Designing a minibinder against a Streptomyces anti-sigma factor antagonist

A phenylalanine on a loop stands out at this site on the target, an anti-sigma factor antagonist from Streptomyces. The site also includes acidic and histidine loop residues and a helix bearing arginine, valine, isoleucine and threonine.

Target sequence: MDREAVGTADLGRLRVEVRQVGHTAVFTPSGELDHHTADVLAEPLGAAVDAGVTRLVIDCANLAFCDSTGLNVLLGARLRVEAIGGAVHLAAMRPTVARVFEITGAEAVFTLHDTLDQALQE

Starting binder, 90 residues: SNEEEEKKKLIKRIEELVKMVKEEAKKGSKKVEEAAEKLVEIYLEKVEKSGYKLKALQGAVNELNMILQILKKAPDEEAEELLEMILAHQ

The predicted pose of the binder on its target:
């Protein structure tokens, strides 16, 4: 029985784990960040900024896909957190997602780290 | 109203971007051109189905800009891969 193809047809599914590491909120999206799933990441990012968290780290190791809507979620979070003196850090992007950031120029506006551990250090 | 003026500006921008995407896509391989044209059709259909809401118009501008950057900056084989990946996620 091949049931995986039907489940894979819902490729817009995204799961986000959130945890606090010291003064940093760490967000771990798993799956695909696009127009179907944008709010799944945007809402917890916004909530953290509203709570006064100024250091946001997004662990991108399990982020399989990111389109223009996904980029806008990240850019929106950056604008909001910078308004309160903070920053967004992105860690461990897969090569295909990193290439989209490079092509669009987004890599120039984010702090990028090769690993989560690097993003968690100052 | 200011919202209607903003919608008109975004519609005009979408029309300009569609033209640029189609022109750039013709420079690529047949597969790149076909993928880009399918995405343009999908993005325009989404705007229409939304009733031309402001958020949908802004989304289409952003999506078309990404396609245009891919077409301008990526080598043909990479552009095909990226556009087909984006198309598969529609």
């Amino acid at each position: 029985m091949d049931r995986e193809a039907v489940g894979t047809a819902d490729l817009g599914r995204l799961r986000v784990e959130v945890r606090q590491v010291g003064h940093t909120a760490v967000f771990t999206p798993s799956g695909e960040l696009d127009h179907h799933t944008a709010d799944v990441l945007a809402e917890p990012l916004g909530a953290a900024v509203d709570a006064g968290v100024t250091r946001l780290v997004i662990d991108c190791a399990n982020l399989a896909f990111c389109d223009s809507t996904g980029l806008n979620v990240l850019l929106g979070a950056r604008l909001r957190v910078e308004a309160i003196g903070g920053a967004v850090h992105l860690a461990a992007m897969r090569p295909t997602v990193a290439r989209v950031f490079e092509i669009t120029g987004a890599e120039a506006v984010f702090t990028l780290h090769d690993t989560l551990d690097q993003a968690l250090q100052e | 109203s200011n919202e209607e003026e903003e919608k008109k500006k975004l519609i005009k921008r979408i029309e300009e971007l569609v033209k640029m995407v189609k022109e750039e896509a013709k420079k690529g391989s047949k597969k790149v051109e076909e993928a880009a044209e399918k995405l343009v059709e999908i993005y325009l259909e989404k705007v229409e189905k939304s009733g031309y809401k402001l958020k949908a118009l802004q989304g289409a501008v952003n999506e078309l800009n990404m396609i245009l950057q891919i077409l301008k900056k990526a080598p043909d084989e990479e552009a095909e891969e990226l556009l087909e990946m984006i198309l598969a996620h529609q």

All structures here are modelled, and every effect on binding is a prediction rather than a measurement. Each round makes one or two swaps in the reference, the best binder so far, and only improvements carry forward.

1. Q: On binder helix 3, Glu63 grazes target Ser68 and Thr69, while Met66 rests against target Asp67, Ser68, Val100 and Thr104. Is a variant with asparagine in place of Glu63 and tyrosine in place of Met66 worth pursuing? A: Not for predicted binding, which is about unchanged, so the reference stays. Asn63 hydrogen-bonds to target Ser68, but Tyr66 no longer packs against target Asp67, nor binder Leu86's predecessor, Ile86, against target Phe65. Gains and losses may cancel.

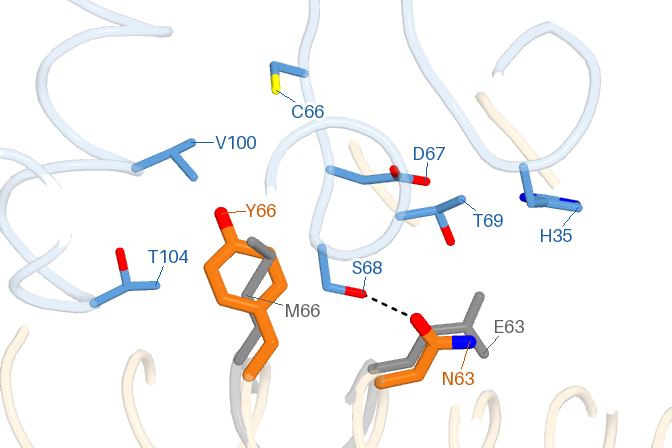
Tyrosine in place of Met66 and asparagine in place of Glu63, with old side chains gray, new ones orange and target residues, including Asp67, Ser68 and Val100, blue. Throughout, dashed lines are the polar contacts of just the one model drawn; only those that persist from model to model count as bonds in the text.

2. Q: Binder Glu63 lightly touches target Ser68 and Thr69, and Ile70, also on helix 3, brushes target Ile103. Do tyrosine in place of Glu63 and glutamine in place of Ile70 strengthen the binder's hold? A: No, predicted binding gets far weaker. No reliable binding arrangement emerges, and neither swap can be blamed alone.

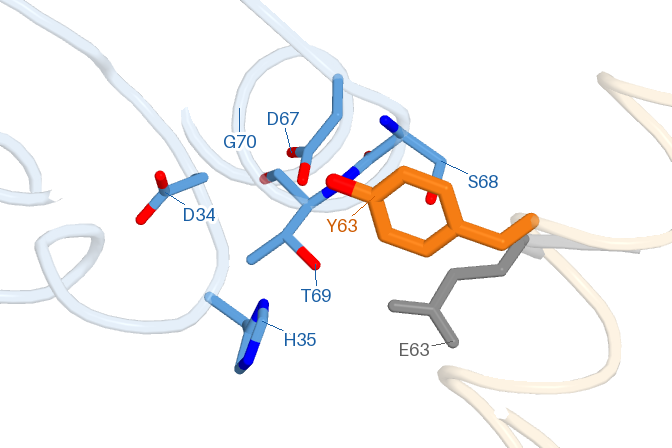
Tyrosine in place of Glu63, overlaid on the earlier pose near target Asp67, Ser68 and Thr69.

3. Q: Glu78, on binder helix 4, lies against target Arg99 and forms a salt bridge with it. With methionine in place of Glu78, does the variant retain, exceed or fall short of the reference's binding? A: It is predicted to fall far short. The binder's placement becomes uncertain, probably because uncharged methionine cannot replace the pairing with a positive arginine.

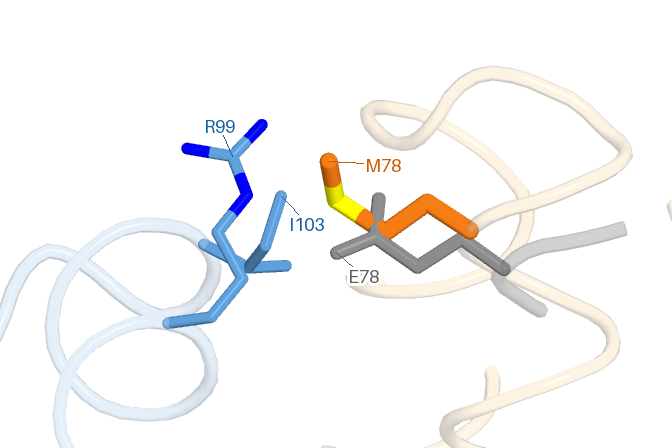
Methionine in place of Glu78, beside target Arg99 and Ile103.

4. Q: Binder Gln69, on helix 3, skims target Ile103, and Ile86, on helix 4, leans on target Phe65. What do leucine in place of Gln69 and leucine in place of Ile86 do to the strength of the complex? A: They are predicted to strengthen it, and both enter the reference. Leu69 packs against target Thr104 and Leu86 keeps the Phe65 contact, although binder Lys73 loses its hydrogen bond to the backbone of target Ile103. Added nonpolar packing may outweigh that loss, but neither swap is tested alone.

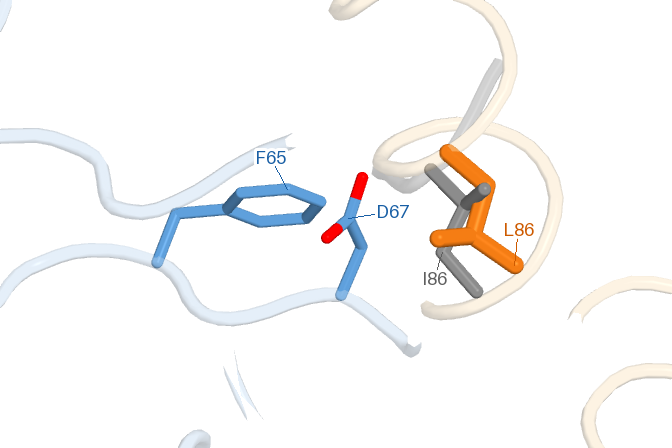
Leucine in place of Ile86, beside target Phe65 and Asp67.

5. Q: Binder Glu63 just reaches target Ser68, and Leu82, on helix 4, grazes target Val100 and Ile103. Is a variant with phenylalanine in place of Glu63 and asparagine in place of Leu82 worth pursuing? A: No, it is expected to bind far worse. There is no dependable model of the complex. Polar asparagine may suit its greasy neighbours poorly, or the bulky ring may not fit.

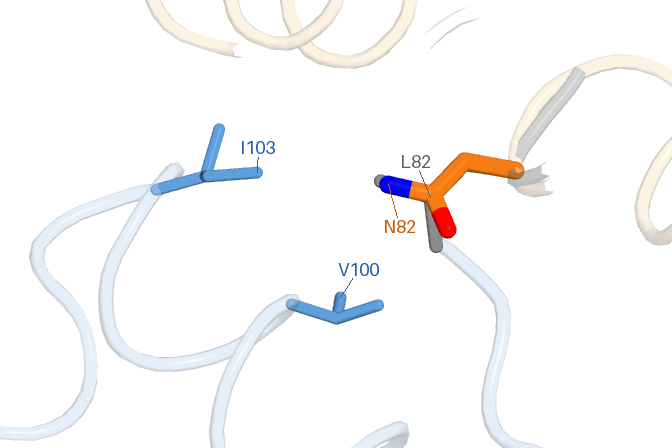
Asparagine in place of Leu82, overlaid on the earlier pose near target Val100 and Ile103.

6. Q: On binder helix 3, Asn62 brushes target Ser68 and Asn72, and Leu69 sits against target Thr104. Do glutamine in place of Asn62 and isoleucine in place of Leu69 tighten the binder's grip? A: No, computed binding gets much weaker. The binder finds no convincing position. Both swaps preserve chemical character, which suggests that length or branching matters at one or both positions.

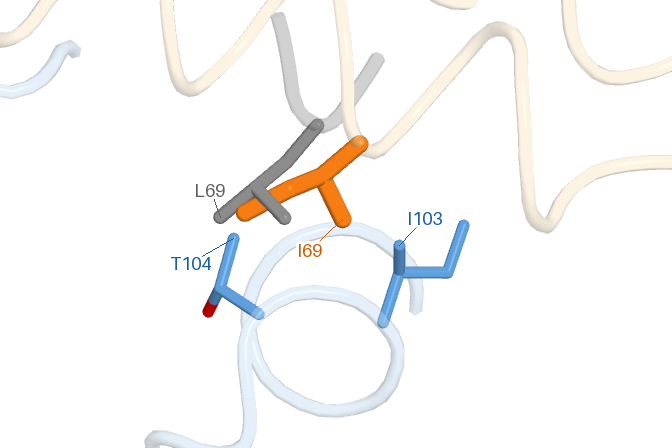
Isoleucine in place of Leu69, beside target Ile103 and Thr104.

7. Q: Ala74, in a binder loop, skims target Arg99 and Ile103, while the terminal Gln90 hydrogen-bonds through its backbone to target His36. With aspartate in place of Ala74 and histidine in place of Gln90, does binding match, exceed or fall short of the reference's? A: It falls far short in the prediction. Aspartate might seem a natural partner for arginine, but the complex is too uncertain for contacts to explain the result.

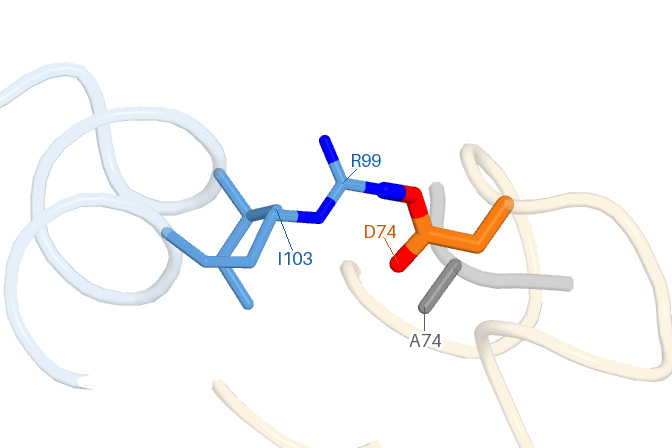
Aspartate in place of Ala74, beside target Arg99 and Ile103.

8. Q: Binder Glu78 pairs with target Arg99, and Leu86 rests on target Phe65. What do glutamine in place of Glu78 and methionine in place of Leu86 do to the strength of the complex? A: They weaken the modelled complex greatly, leaving no trustworthy arrangement. Glutamine has roughly glutamate's shape without its charge, so a lost salt bridge is a plausible cause, though methionine may contribute.

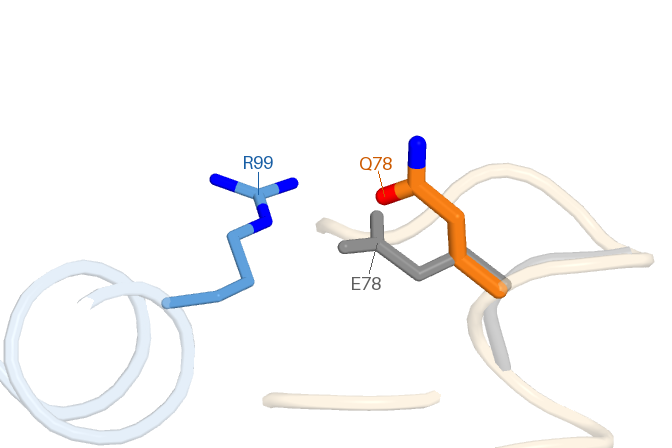
Glutamine in place of Glu78, overlaid on the earlier pose near target Arg99.

9. Q: Binder Glu78 bridges to target Arg99, and the backbone of Gln90 bonds to target His36. Is a variant with aspartate in place of both Glu78 and Gln90 worth pursuing? A: No, it is predicted to bind much worse. Its placement is unresolved. Asp78 keeps the charge but may be too short to pair well, and the effect of Asp90 cannot be separated out.

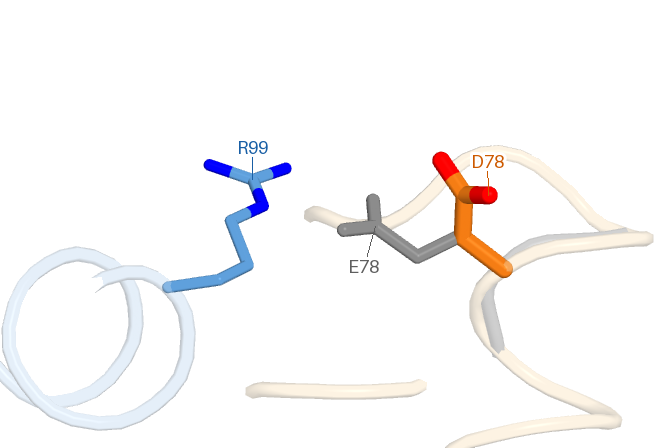
Aspartate in place of Glu78, overlaid on the earlier pose near target Arg99.

10. Q: Lys73, on binder helix 3, lies against target Ile103. Does glutamate in place of Lys73 strengthen the binder's hold? A: No, predicted binding gets far weaker. Glu73 only brushes target Arg99 and Ile103. Elsewhere, binder Glu63 gains a hydrogen bond to target Ser68 but comes close to the like charge of target Asp67. Lysine's longer hydrocarbon stem probably covers isoleucine better, and repulsion may add to the cost.

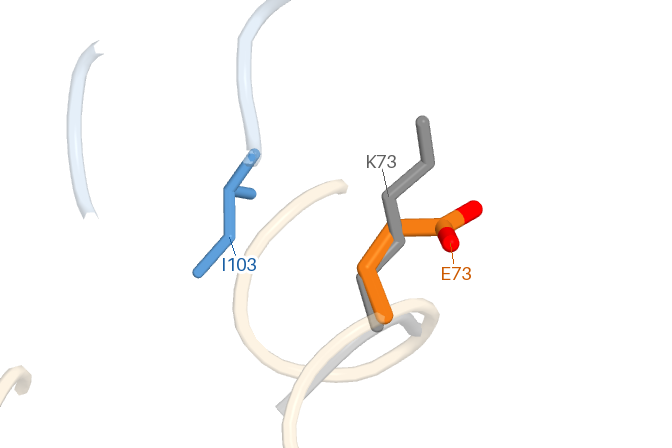
Glutamate in place of Lys73, beside target Ile103.

11. Q: Met85, on binder helix 4, presses against target Phe65. With lysine in place of Met85, does the variant retain, exceed or fall short of the reference's binding? A: It is predicted to exceed it and becomes the reference. Lys85 still packs against Phe65, and binder His89 gains a backbone hydrogen bond to target His36, while packing loosens between binder Met66 and target Val100 and between binder Leu86 and target Phe65. Lysine may offer its stem to the ring and its charged tip to water.

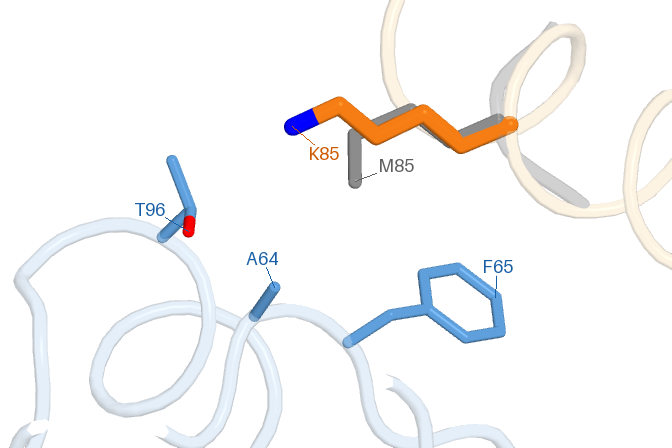
Lysine in place of Met85, beside target Ala64, Phe65 and Thr96.

12. Q: Binder Lys73 rests on target Ile103, and Leu86 now only grazes target Phe65 and Asp67. What do glutamine in place of Lys73 and proline in place of Leu86 do to the strength of the complex? A: They are computed to weaken it sharply. No reliable complex emerges. Proline lacks the backbone hydrogen that helices depend on and may distort helix 4, while glutamine may cover Ile103 less well.

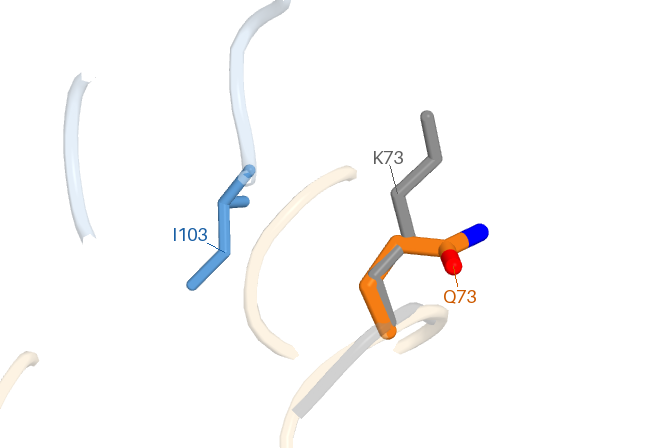
Glutamine in place of Lys73, overlaid on the earlier pose near target Ile103.

13. Q: Binder Met66 sits against target Asp67 and Ser68. His89, on helix 4, packs against target Glu32 and Phe65 and hydrogen-bonds to Glu32 and, through its backbone, to target His36. Is a variant with asparagine in place of Met66 and tryptophan in place of His89 worth pursuing? A: No, it is expected to bind far worse. Its position is uncertain. Tryptophan may be too large to reproduce histidine's contacts, and asparagine offers less packing surface than methionine.

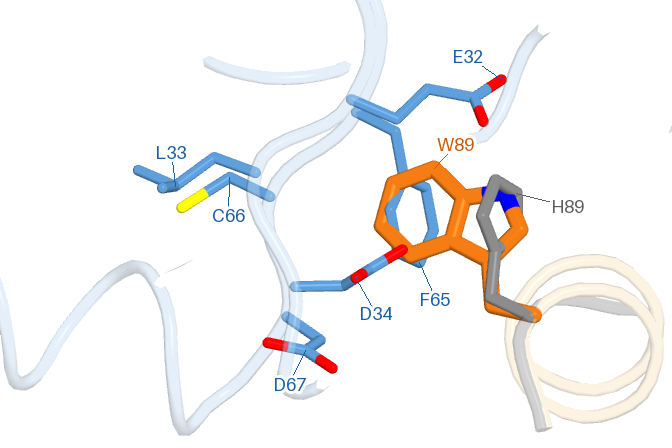
Tryptophan in place of His89, overlaid on the earlier pose near target Glu32, Asp34 and Phe65.

14. Q: Lys46, on binder helix 2, just reaches target His35, and Ile70 skims target Ile103. Do proline in place of Lys46 and lysine in place of Ile70 tighten the binder's grip? A: No, modelled binding gets much weaker. The binder cannot be placed reliably. Both original contacts are slight, so damage to the binder's own fold is a possible cause.

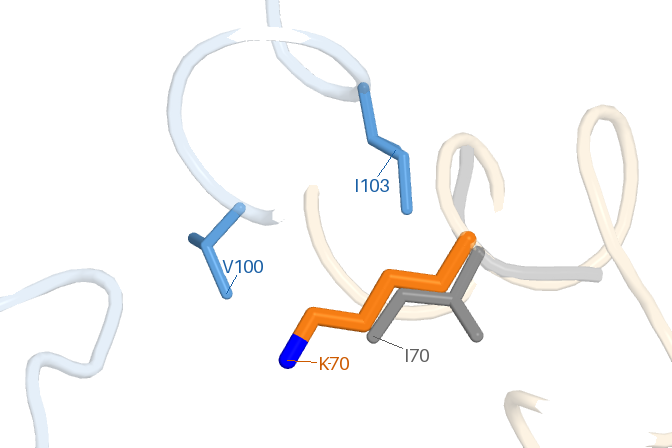
Lysine in place of Ile70, overlaid on the earlier pose near target Val100 and Ile103.

15. Q: On binder helix 3, Gly59 makes no lasting target contact, and Glu63 brushes target Ser68. With glutamate in place of Gly59 and alanine in place of Glu63, does binding match, exceed or fall short of the reference's? A: Predicted binding exceeds it, and both swaps are kept. Glu59 has no steady partner and Ala63 merely brushes Ser68, so these contacts do not explain the gain. Replacing flexible glycine may steady the helix, and alanine may ease repulsion near target Asp67.

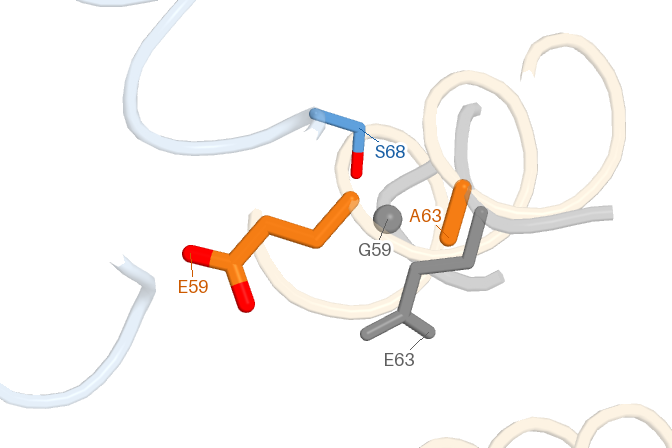
Alanine in place of Glu63 and glutamate in place of Gly59, with target Ser68.

16. Q: Binder Glu78 holds its salt bridge to target Arg99, and Gln90 its backbone bond to target His36. What do valine in place of Glu78 and leucine in place of Gln90 do to the strength of the complex? A: They are predicted to weaken it severely. No convincing arrangement remains. Valine cannot form the salt bridge, a likely cost, although leucine may share the blame.

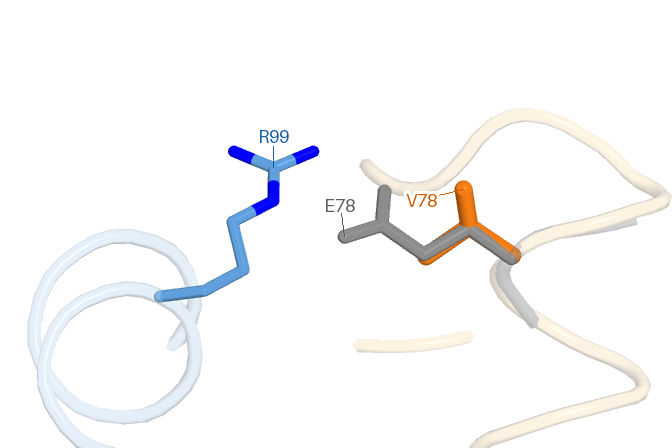
Valine in place of Glu78, overlaid on the earlier pose near target Arg99.

17. Q: Binder Ala74 lightly touches target Arg99 and Ile103 from its loop. Is a variant with asparagine in place of Ala74 worth pursuing? A: No, it is computed to bind far worse. Its placement is unreliable. Together with the aspartate variant, this suggests that the loop accommodates larger polar side chains poorly here.

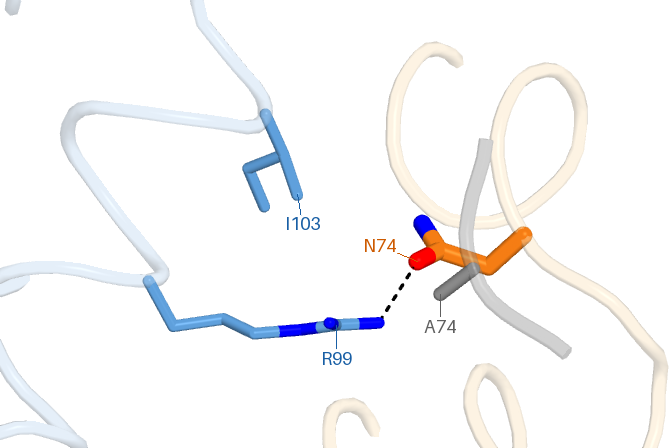
Asparagine in place of Ala74, beside target Arg99 and Ile103.

The best design overall comes from round 15: SNEEEEKKKLIKRIEELVKMVKEEAKKGSKKVEEAAEKLVEIYLEKVEKSGYKLKALQEAVNALNMILLILKKAPDEEAEELLEKLLAHQ

It carries Glu59, Ala63, Leu69, Lys85 and Leu86. Its predicted binding is far better than the starting binder's, and its interface is modelled with confidence.

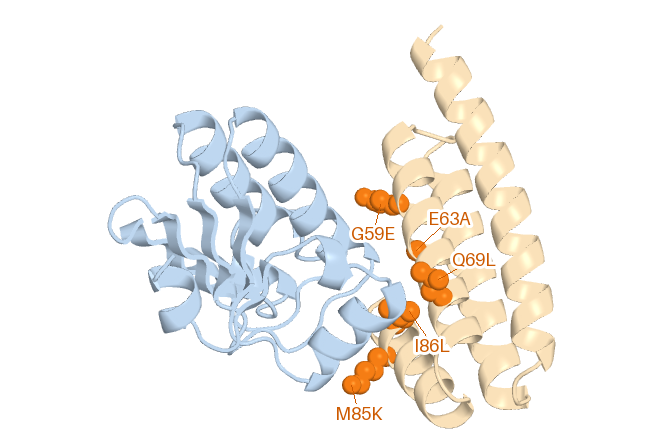
The whole final complex, with the target pale blue, the binder pale orange and side chains that differ from the start as orange spheres.

Along the target's helix, the predictions favor a full-length glutamate at binder position 78 to pair with target Arg99, and a long lysine at 73 to lie against target Ile103. The best design adds nonpolar packing, with Leu69 on target Thr104 and Met66 across target Asp67, Ser68, Val100 and Thr104.

At the target's loops, the favored design surrounds Phe65 with binder Lys85, Leu86 and His89, and lysine is preferred to methionine at 85. His89 also hydrogen-bonds to target Glu32, while the backbones of binder His89 and Gln90 engage target His36. Binder Glu59 and Ala63 are favored as a pair despite making little contact.

The predictions argue against replacing binder Glu78, reversing the charge at 73 or putting a larger polar residue at 74. Less certainly, because these swaps come paired with others, they also disfavor aromatic rings at 63, polar residues at 70 or 82, tryptophan at 89 and proline within the helices.